# Shaping an antibody Fv against a Pseudomonas acyl carrier protein

The surface covered by the starting antibody was largely helical, a patch of small and branched nonpolar side chains flanked by acidic ones. It belongs to a putative acyl carrier protein from Pseudomonas. All structures and outcomes described here were predicted by computation, and none was measured.

Target sequence: MNASVAQTCIESKVIALLSGYFPTSQGKIGRCSRLVEDLNVDSVDVVEIIIMLDEAFNVDLPPYQVEAWNSVSDIIHSVAAARGA

Starting Fv: VH: EVQLQQSGTVLARPGASVKMSCEASGYTFTRRYIHWVKQRPGQGLEWIGAIQPVNGSTSYIQKFKGKAKLTAVTSTTSVYMELSSLTNEDSAVYYCTLELRSGYRDYWGQGTLVTVSA VL: EIVLTQSPVTLSVTPGDSVSLSCRASRDILFYLHWFQQTSHESPRLLIKYFAILASGIPSRFSGSGSGTDFTLSINSVETEDFGMYFCQQFYSEERTFGGGTKLEIK

Computed backbone of the complex, before any changes:
Amino acid sequence: MNASVAQTCIESKVIALLSGYFPTSQGKIGRCSRLVEDLNVDSVDVVEIIIMLDEAFNVDLPPYQVEAWNSVSDIIHSVAAARGA
Amino acid sequence: EVQLQQSGTVLARPGASVKMSCEASGYTFTRRYIHWVKQRPGQGLEWIGAIQPVNGSTSYIQKFKGKAKLTAVTSTTSVYMELSSLTNEDSAVYYCTLELRSGYRDYWGQGTLVTVSA
Amino acid sequence: EIVLTQSPVTLSVTPGDSVSLSCRASRDILFYLHWFQQTSHESPRLLIKYFAILASGIPSRFSGSGSGTDFTLSINSVETEDFGMYFCQQFYSEERTFGGGTKLEIK
Repeated sequence: MNASVAQTCIESKVIALLSGYFPTSQGKIGRCSRLVEDLNVDSVDVVEIIIMLDEAFNVDLPPYQVEAWNSVSDIIHSVAAARGA
Repeated sequence: EVQLQQSGTVLARPGASVKMSCEASGYTFTRRYIHWVKQRPGQGLEWIGAIQPVNGSTSYIQKFKGKAKLTAVTSTTSVYMELSSLTNEDSAVYYCTLELRSGYRDYWGQGTLVTVSA
Repeated sequence: EIVLTQSPVTLSVTPGDSVSLSCRASRDILFYLHWFQQTSHESPRLLIKYFAILASGIPSRFSGSGSGTDFTLSINSVETEDFGMYFCQQFYSEERTFGGGTKLEIK
């Protein structure tokens, strides 16, 4: 399976997990959604997201990547990197 | 249920080396790290280092680089710590510990007491 | 090396009191802090993960809070089984460190 297909599968699953976590009143979640500005993410939310991603993907996300998260795209990239893609 | 069973009490002389074990039962090694922690009598906890048993990757705090060596045997689900050039300051209880599923639950061995005396 | 400073060193209370234990980090560690409990003659156990999330099986009288460099473990209505040592641990860096501990003892 090539890197492009693996990235698309990871993206779809991350978006699905985040969509289940946030209320539908926050609108449709996509790769460009901003964590603070669009999703109102706080520190507890970040921890819950890390736990959810670890459970779903069996990954250990480095703090320096988490610290840099601004959008859903950043989360997808972190998961892809942790999976070795 | 996961259990970490550690090897027994060690009596050693200064300058010797000791190798202690930590056997995980009810657990297949994964990408999770097994950590080692030192506790001298009546004192706090010191993190020594950790090993990822599947690939042998290790990390140590600076104080224990060259003092402690971590190894793993995946076929027996065991990890080992060797302490070299023992001194009285190495007299302590040593714990192995394992975190599962983003730290929802941890497991600690019962500890190995090391006593170094002339 | 990230230094964690716990205060007070010792806290003497009567069962039923509510208490707060402090852990201060030498640099911003975001939320990468665990709290551990060690009661006499036993291995430590995880109480709080990621500064605020109770570990499995931990009573709700325990809670964690804080941000960046300042973290607090709170115990609402201390019970006799709670007396012992409390340690914070940062896992922001690959090389983890523990705080010096707070002893919770009966007054």

Numbering runs sequentially along each chain. Antibody residues are marked heavy or light, and unmarked residues are the target's.

At the outset, light Phe31, Tyr50, Phe51 and Ile53 gathered around Val47, with heavy Tyr104 against Ile51. Light Leu30, Tyr32 and Tyr92 covered Pro63 and Glu67, while heavy Arg32 formed a salt bridge with Asp54. Each mutant was made from the current lead, initially this Fv, and compared with it.

## 1. Heavy Arg31→Tyr

Relative to the current lead, heavy Arg31→Tyr left the predicted association essentially unchanged. This CDR-H1 arginine had no steady partner, whereas tyrosine lay against Val59 and Arg83. The pose shifted, bringing heavy Thr30 and Arg32 onto Asn58, but light Phe31 lost Ile50 and light Tyr92 lost Pro63. Gains and losses may have cancelled, and the swap was not kept.

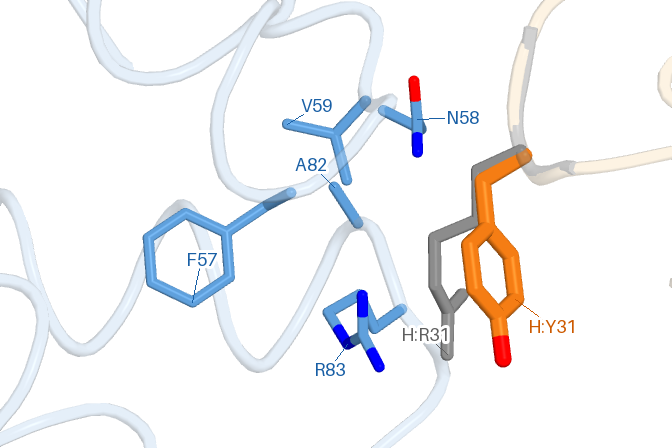
Heavy Arg31→Tyr near Val59 and Arg83, with the old binder laid onto the new pose, the old side chain gray, the new one orange and target residues blue. Only one of the repeated predictions is pictured each time, with dashes for its possible hydrogen bonds; some don't hold up in repeat predictions, and the text doesn't count them.

## 2. Light Tyr92→His

The light Tyr92→His mutant behaved in the model as a binder equivalent to the current lead. Histidine preserved this CDR-L3 position's hydrogen bond to Glu67 but gave up Pro63, suggesting that the tyrosine's contact there mattered little. The lead stayed as it was.

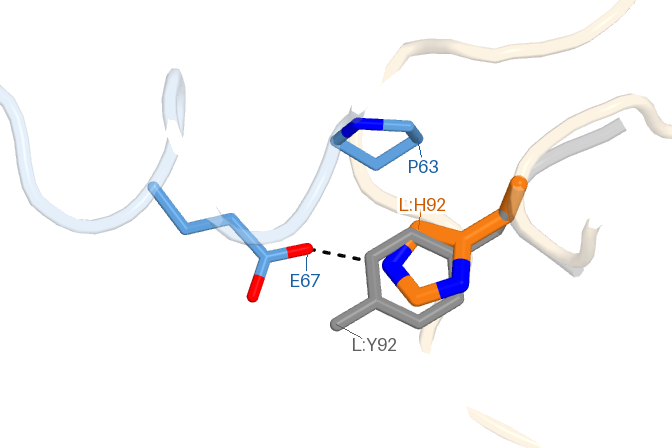
Light Tyr92→His beside Pro63 and Glu67.

## 3. Heavy Thr28→Asp, heavy Arg101→Gln and light Tyr92→Leu

With heavy Thr28→Asp, heavy Arg101→Gln and light Tyr92→Leu together, the predicted strength of binding grew. In CDR-H3, arginine had only grazed Asp54, whereas heavy Gln101 settled against it and donated a backbone hydrogen bond. Heavy Asp28 brushed Asn58, where threonine had made no steady contact. Light Leu92 gave up the hydrogen bond to Glu67 and only skimmed that region.

The pose also shifted, letting heavy Arg32 hydrogen-bond to Asn58, although heavy Arg31 ended up near the like charge of Arg83. No single swap could be credited, and all three entered the new lead.

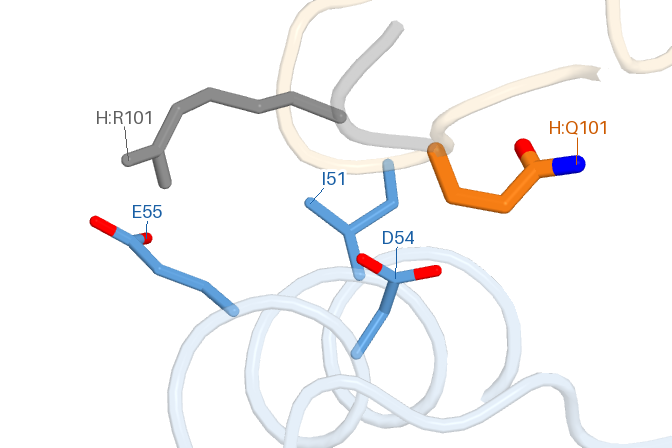
Heavy Arg101→Gln beside Ile51, Asp54 and Glu55.

## 4. Light Tyr50→Phe

The computed verdict on light Tyr50→Phe was improved binding. In the current lead, this CDR-L2 tyrosine touched only Val47, while phenylalanine reached Ile50 as well. Removing the hydroxyl probably let the ring sit more comfortably against these nonpolar side chains. The swap was carried forward.

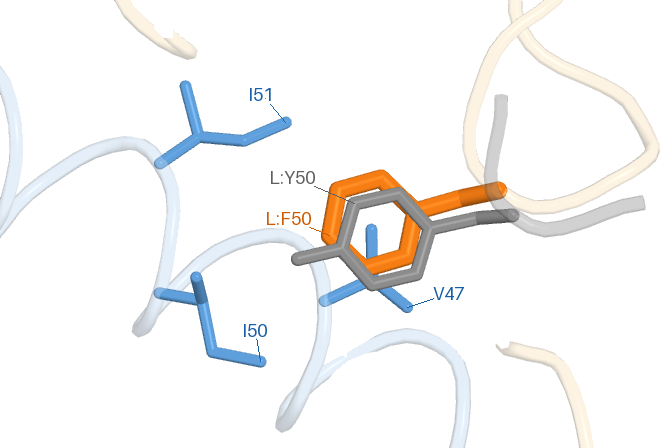
Light Tyr50→Phe among Val47, Ile50 and Ile51.

## 5. Heavy Arg31→Tyr

The predicted affinity conferred by heavy Arg31→Tyr now exceeded that of the current lead. The arginine had been hydrogen-bonding to the backbone of Arg83, at the price of bringing two positive charges together. Tyrosine rested against Val59 and Arg83, and heavy Tyr27 and Asp28 gained hydrogen bonds to Asn58, although heavy Val54 lost Ala85.

The swap was kept. It had been neutral in the first mutant, when the arginine had no steady contact, so its value here plausibly came from relieving a repulsion in the shifted pose.

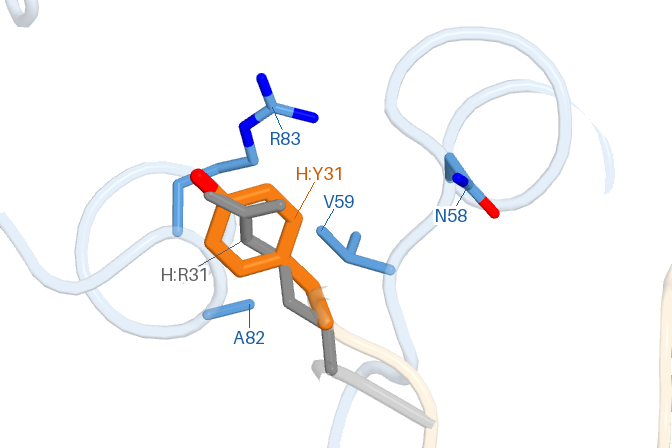
Heavy Arg31→Tyr beside Asn58, Val59, Ala82 and Arg83.

## 6. Light Leu30→His

Light Leu30→His did not appreciably alter the modelled association. Histidine kept this CDR-L1 position against Glu67 and added a hydrogen bond, while light Phe31 regained Ile50. A surface hydrogen bond competes with water, which may explain the lack of benefit. Leucine stayed.

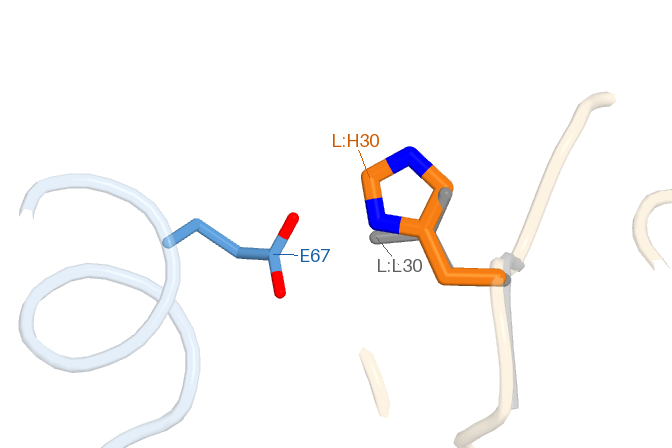
Light Leu30→His next to Glu67.

## 7. Heavy Tyr31→Met, light Phe50→Gly and light Leu92→Pro

The mutant combining heavy Tyr31→Met, light Phe50→Gly and light Leu92→Pro behaved as a severely compromised binder in the prediction. It could not be placed reliably, so its contacts were unknown. It lacked the rings that had covered Val59 and Arg83 on one side and Val47 and Ile50 on the other, and proline may have distorted CDR-L3. The blame could not be divided, and all three swaps were dropped.

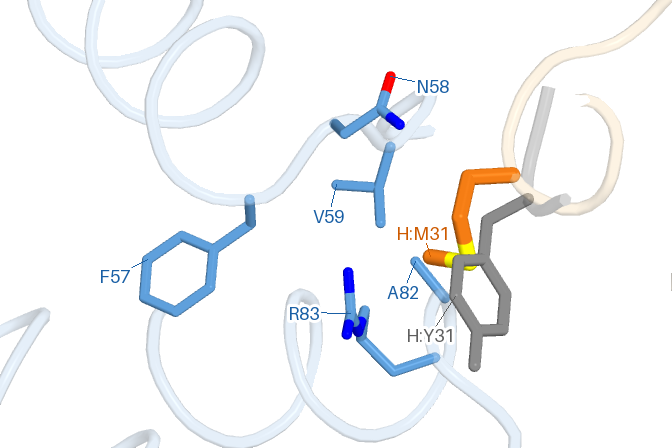
Heavy Tyr31→Met near Val59 and Arg83, with the mutant laid onto the earlier design's pose.

## 8. Heavy Tyr104→Met

For heavy Tyr104→Met, the predicted strength of binding persisted. By now this CDR-H3 tyrosine only grazed Ile51, and methionine found no steady partner. The position appeared peripheral, and the lead was unchanged.

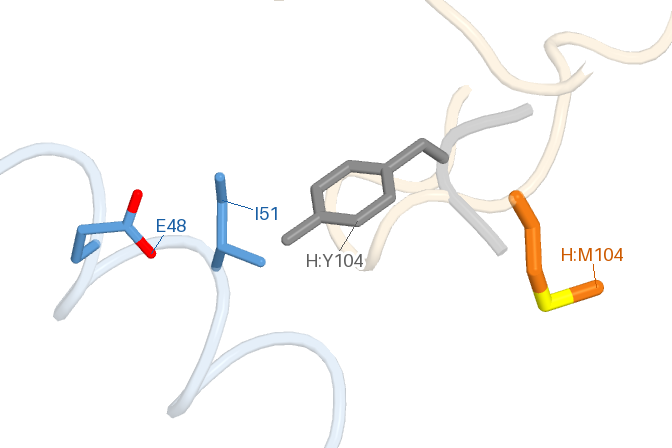
Heavy Tyr104→Met near Glu48 and Ile51.

## 9. Heavy Arg32→Tyr, heavy Gln101→Tyr and light Phe91→Gly

The computed verdict on heavy Arg32→Tyr, heavy Gln101→Tyr and light Phe91→Gly was greatly worsened binding. No dependable pose emerged, and the mutant was discarded. In the lead, heavy Arg32 formed salt bridges with Asp54 and Asp60 and hydrogen-bonded to Asn58 and the backbone of Asp54 and Val59. Tyrosine could hardly reproduce that network, making this swap the likeliest suspect. However, heavy Gln101 on Asp54 and light Phe91 at the edge of Pro63 had changed too.

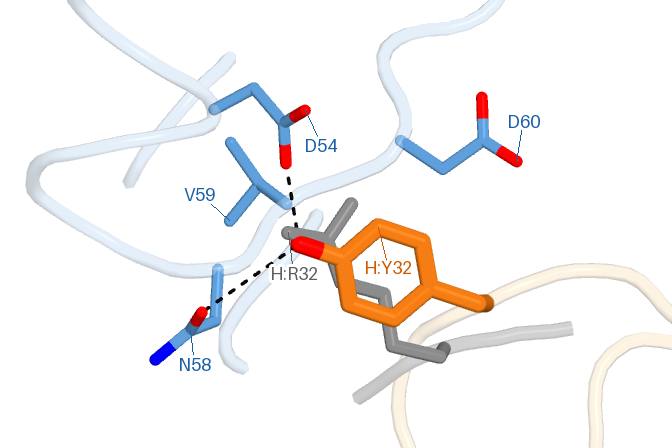
Heavy Arg32→Tyr beside Asp54, Asn58, Val59 and Asp60.

## 10. Heavy Asp28→Ser, heavy Arg32→Ser and light Tyr32→Ile

The affinity predicted for heavy Asp28→Ser, heavy Arg32→Ser and light Tyr32→Ile trailed far behind that of the current lead. Again the pose was uncertain. Serine lacks the charge and reach to bridge Asp54 and Asp60, and isoleucine cannot supply the hydrogen bond light Tyr32 made to Glu67. Heavy Asp28 had bonded to Asn58 through its backbone, which serine could in principle do. The causes remained entangled, and none of the swaps was kept.

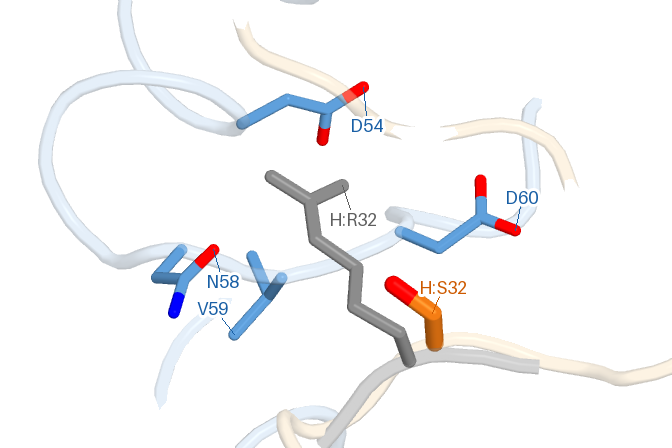
Heavy Arg32→Ser beside Asp54, Asn58, Val59 and Asp60.

## 11. Heavy Gln101→Tyr

On its own, heavy Gln101→Tyr left the predicted association about where it was. The backbone hydrogen bond to Asp54 survived, and the ring added contacts with Ile50 and Ile51 to no evident advantage. This swap alone therefore did not account for the ninth mutant's collapse. Glutamine was retained.

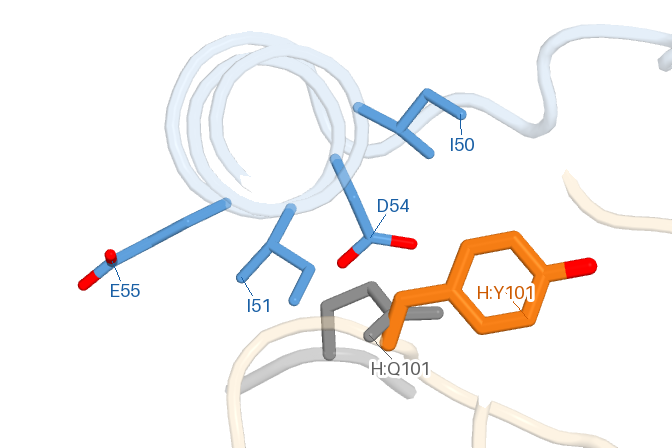
Heavy Gln101→Tyr beside Ile50, Ile51, Asp54 and Glu55.

## 12. Light Phe31→Trp

The light Phe31→Trp mutant behaved as a compromised binder in the model. Both rings touched Ser43, Val46 and Val47 from CDR-L1, so the contacts did not explain the loss. The bulkier indole may simply have fitted less well, and phenylalanine stayed.

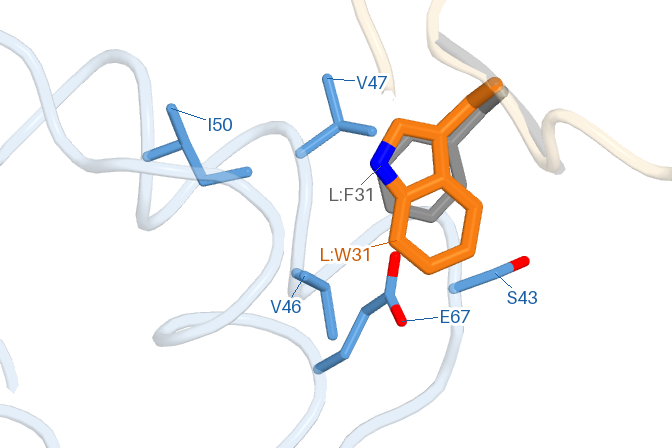
Light Phe31→Trp near Ser43, Val46 and Val47.

## 13. Light Tyr32→Arg

For light Tyr32→Arg, the predicted strength of binding shrank sharply. This CDR-L1 tyrosine had lain against Pro63 and Glu67 while hydrogen-bonding to the glutamate. Arginine made a salt bridge with Glu67 but abandoned Pro63, and its neighbours suffered: light Leu30 lost Glu67, and light Phe31 lost Val46 and Val47. A charge pair apparently could not replace a ring that helped seat the loop, and the swap was rejected.

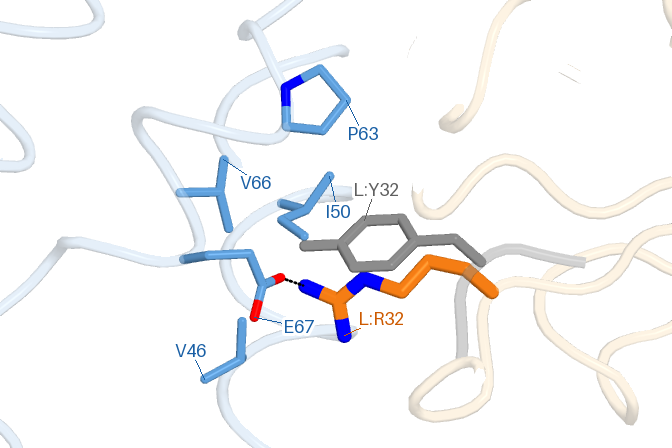
Light Tyr32→Arg near Val46, Pro63 and Glu67.

## 14. Heavy Tyr31→Trp

The computed verdict on heavy Tyr31→Trp was steady binding. Tryptophan stayed on Arg83 and traded Val59 for Gly84. Either uncharged aromatic seemed to suit this spot, and tyrosine remained.

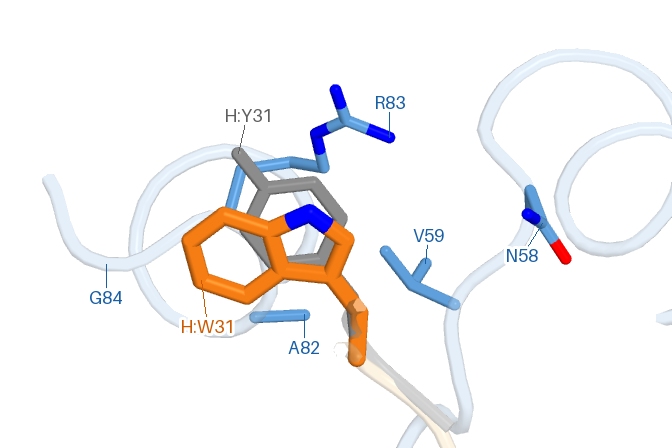
Heavy Tyr31→Trp near Val59, Arg83 and Gly84.

## 15. Light Tyr32→Pro

The predicted affinity conferred by light Tyr32→Pro fell far below that of the current lead. Proline kept Pro63 but lost Glu67. Light Phe31 moved from Ser43 toward Ile50, which light Phe50 no longer touched. Arginine and proline had each preserved only one of the tyrosine's partners and disturbed its neighbours, suggesting that this position needed to engage both. The swap was dropped.

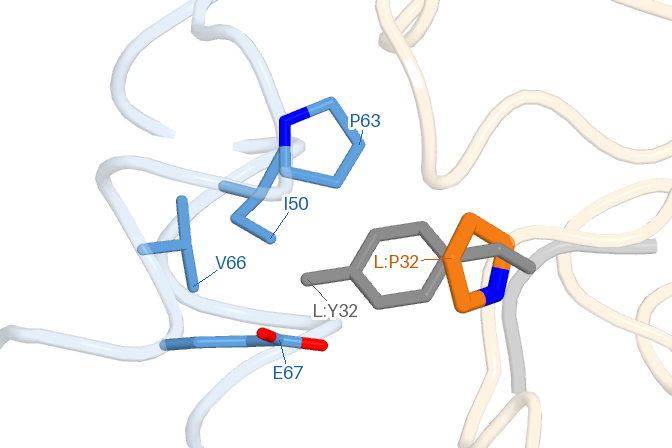
Light Tyr32→Pro near Ile50, Pro63 and Glu67.

## 16. Light Phe50→Ile

Relative to the current lead, light Phe50→Ile weakened the predicted association. Isoleucine held Val47 but lost Ile50, as the tyrosine before it had. New contacts elsewhere, from heavy Gln52 to the Ala82 backbone, light Phe91 to Pro63 and light Glu94 to Tyr64, did not compensate. Reach seemed to matter as well as nonpolar character, and phenylalanine stayed.

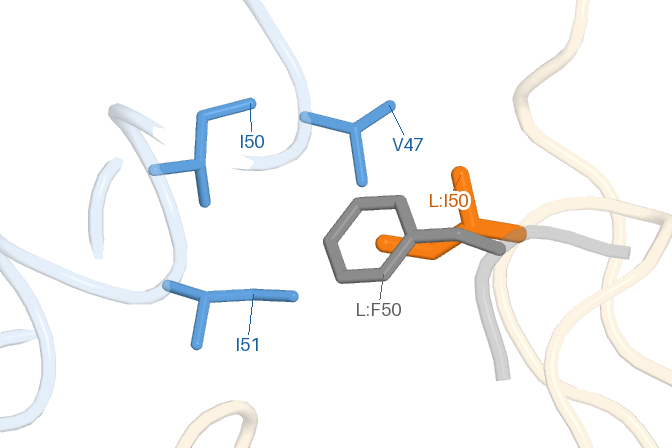
Light Phe50→Ile among Val47, Ile50 and Ile51.

## 17. Light Phe91→Ser

The light Phe91→Ser mutant behaved in the model much like the current lead. Both side chains only skimmed Pro63, and light Phe31 picked up Ile50. The CDR-L3 ring appeared dispensable, but the swap offered no gain and was not adopted.

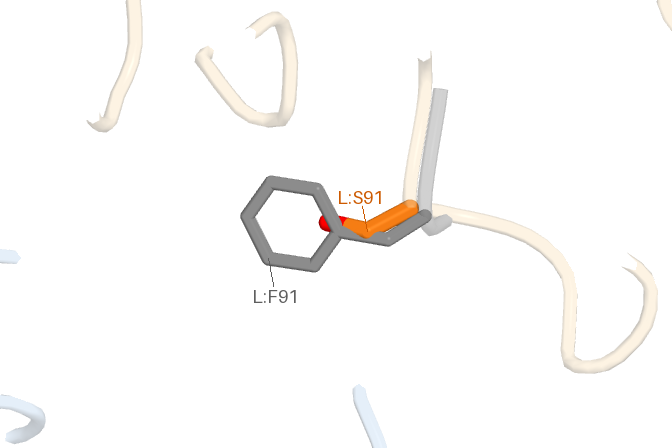
Light Phe91→Ser, with no target residue close enough to be drawn.

## What this target wants from a binder

The best design was the fifth mutant, carrying heavy Thr28→Asp, Arg31→Tyr and Arg101→Gln with light Tyr50→Phe and Tyr92→Leu. It was predicted to bind far better than the starting Fv, although confidence in its interface was only moderate.

Final Fv: VH: EVQLQQSGTVLARPGASVKMSCEASGYDFTYRYIHWVKQRPGQGLEWIGAIQPVNGSTSYIQKFKGKAKLTAVTSTTSVYMELSSLTNEDSAVYYCTLELQSGYRDYWGQGTLVTVSA VL: EIVLTQSPVTLSVTPGDSVSLSCRASRDILFYLHWFQQTSHESPRLLIKFFAILASGIPSRFSGSGSGTDFTLSINSVETEDFGMYFCQQFLSEERTFGGGTKLEIK

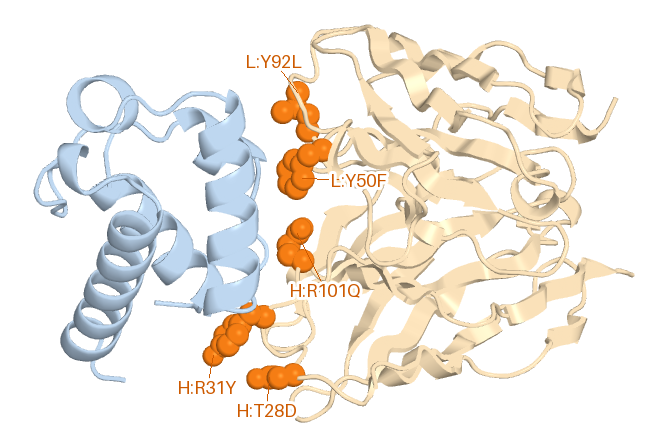
The final complex, with the target pale blue, the binder pale orange and side chains that differ from the start shown as orange spheres.

Over the nonpolar helix face, the predictions favored phenylalanine at light 31, against Ser43, Val46 and Val47, and at light 50, spanning Val47 and Ile50. Beside these, they favored tyrosine at light 32, covering Pro63 while hydrogen-bonding to Glu67.

On the heavy side, they favored arginine at heavy 32, between Asp54 and Asp60, though it was never swapped alone. Heavy Tyr27, Asp28 and Tyr33 supported it with hydrogen bonds to Asn58 and Asp60. Heavy 31 suited an uncharged aromatic against Arg83, and heavy 101 accepted glutamine or tyrosine, each bonding to Asp54 through its backbone. Heavy 104 and light 30 and 91 tolerated the single swaps tried.

The predictions argued against a positive charge close to Arg83, extra bulk at light 31, a hydroxyl or shorter side chain at light 50, and giving up the tyrosine at light 32, even for a salt bridge.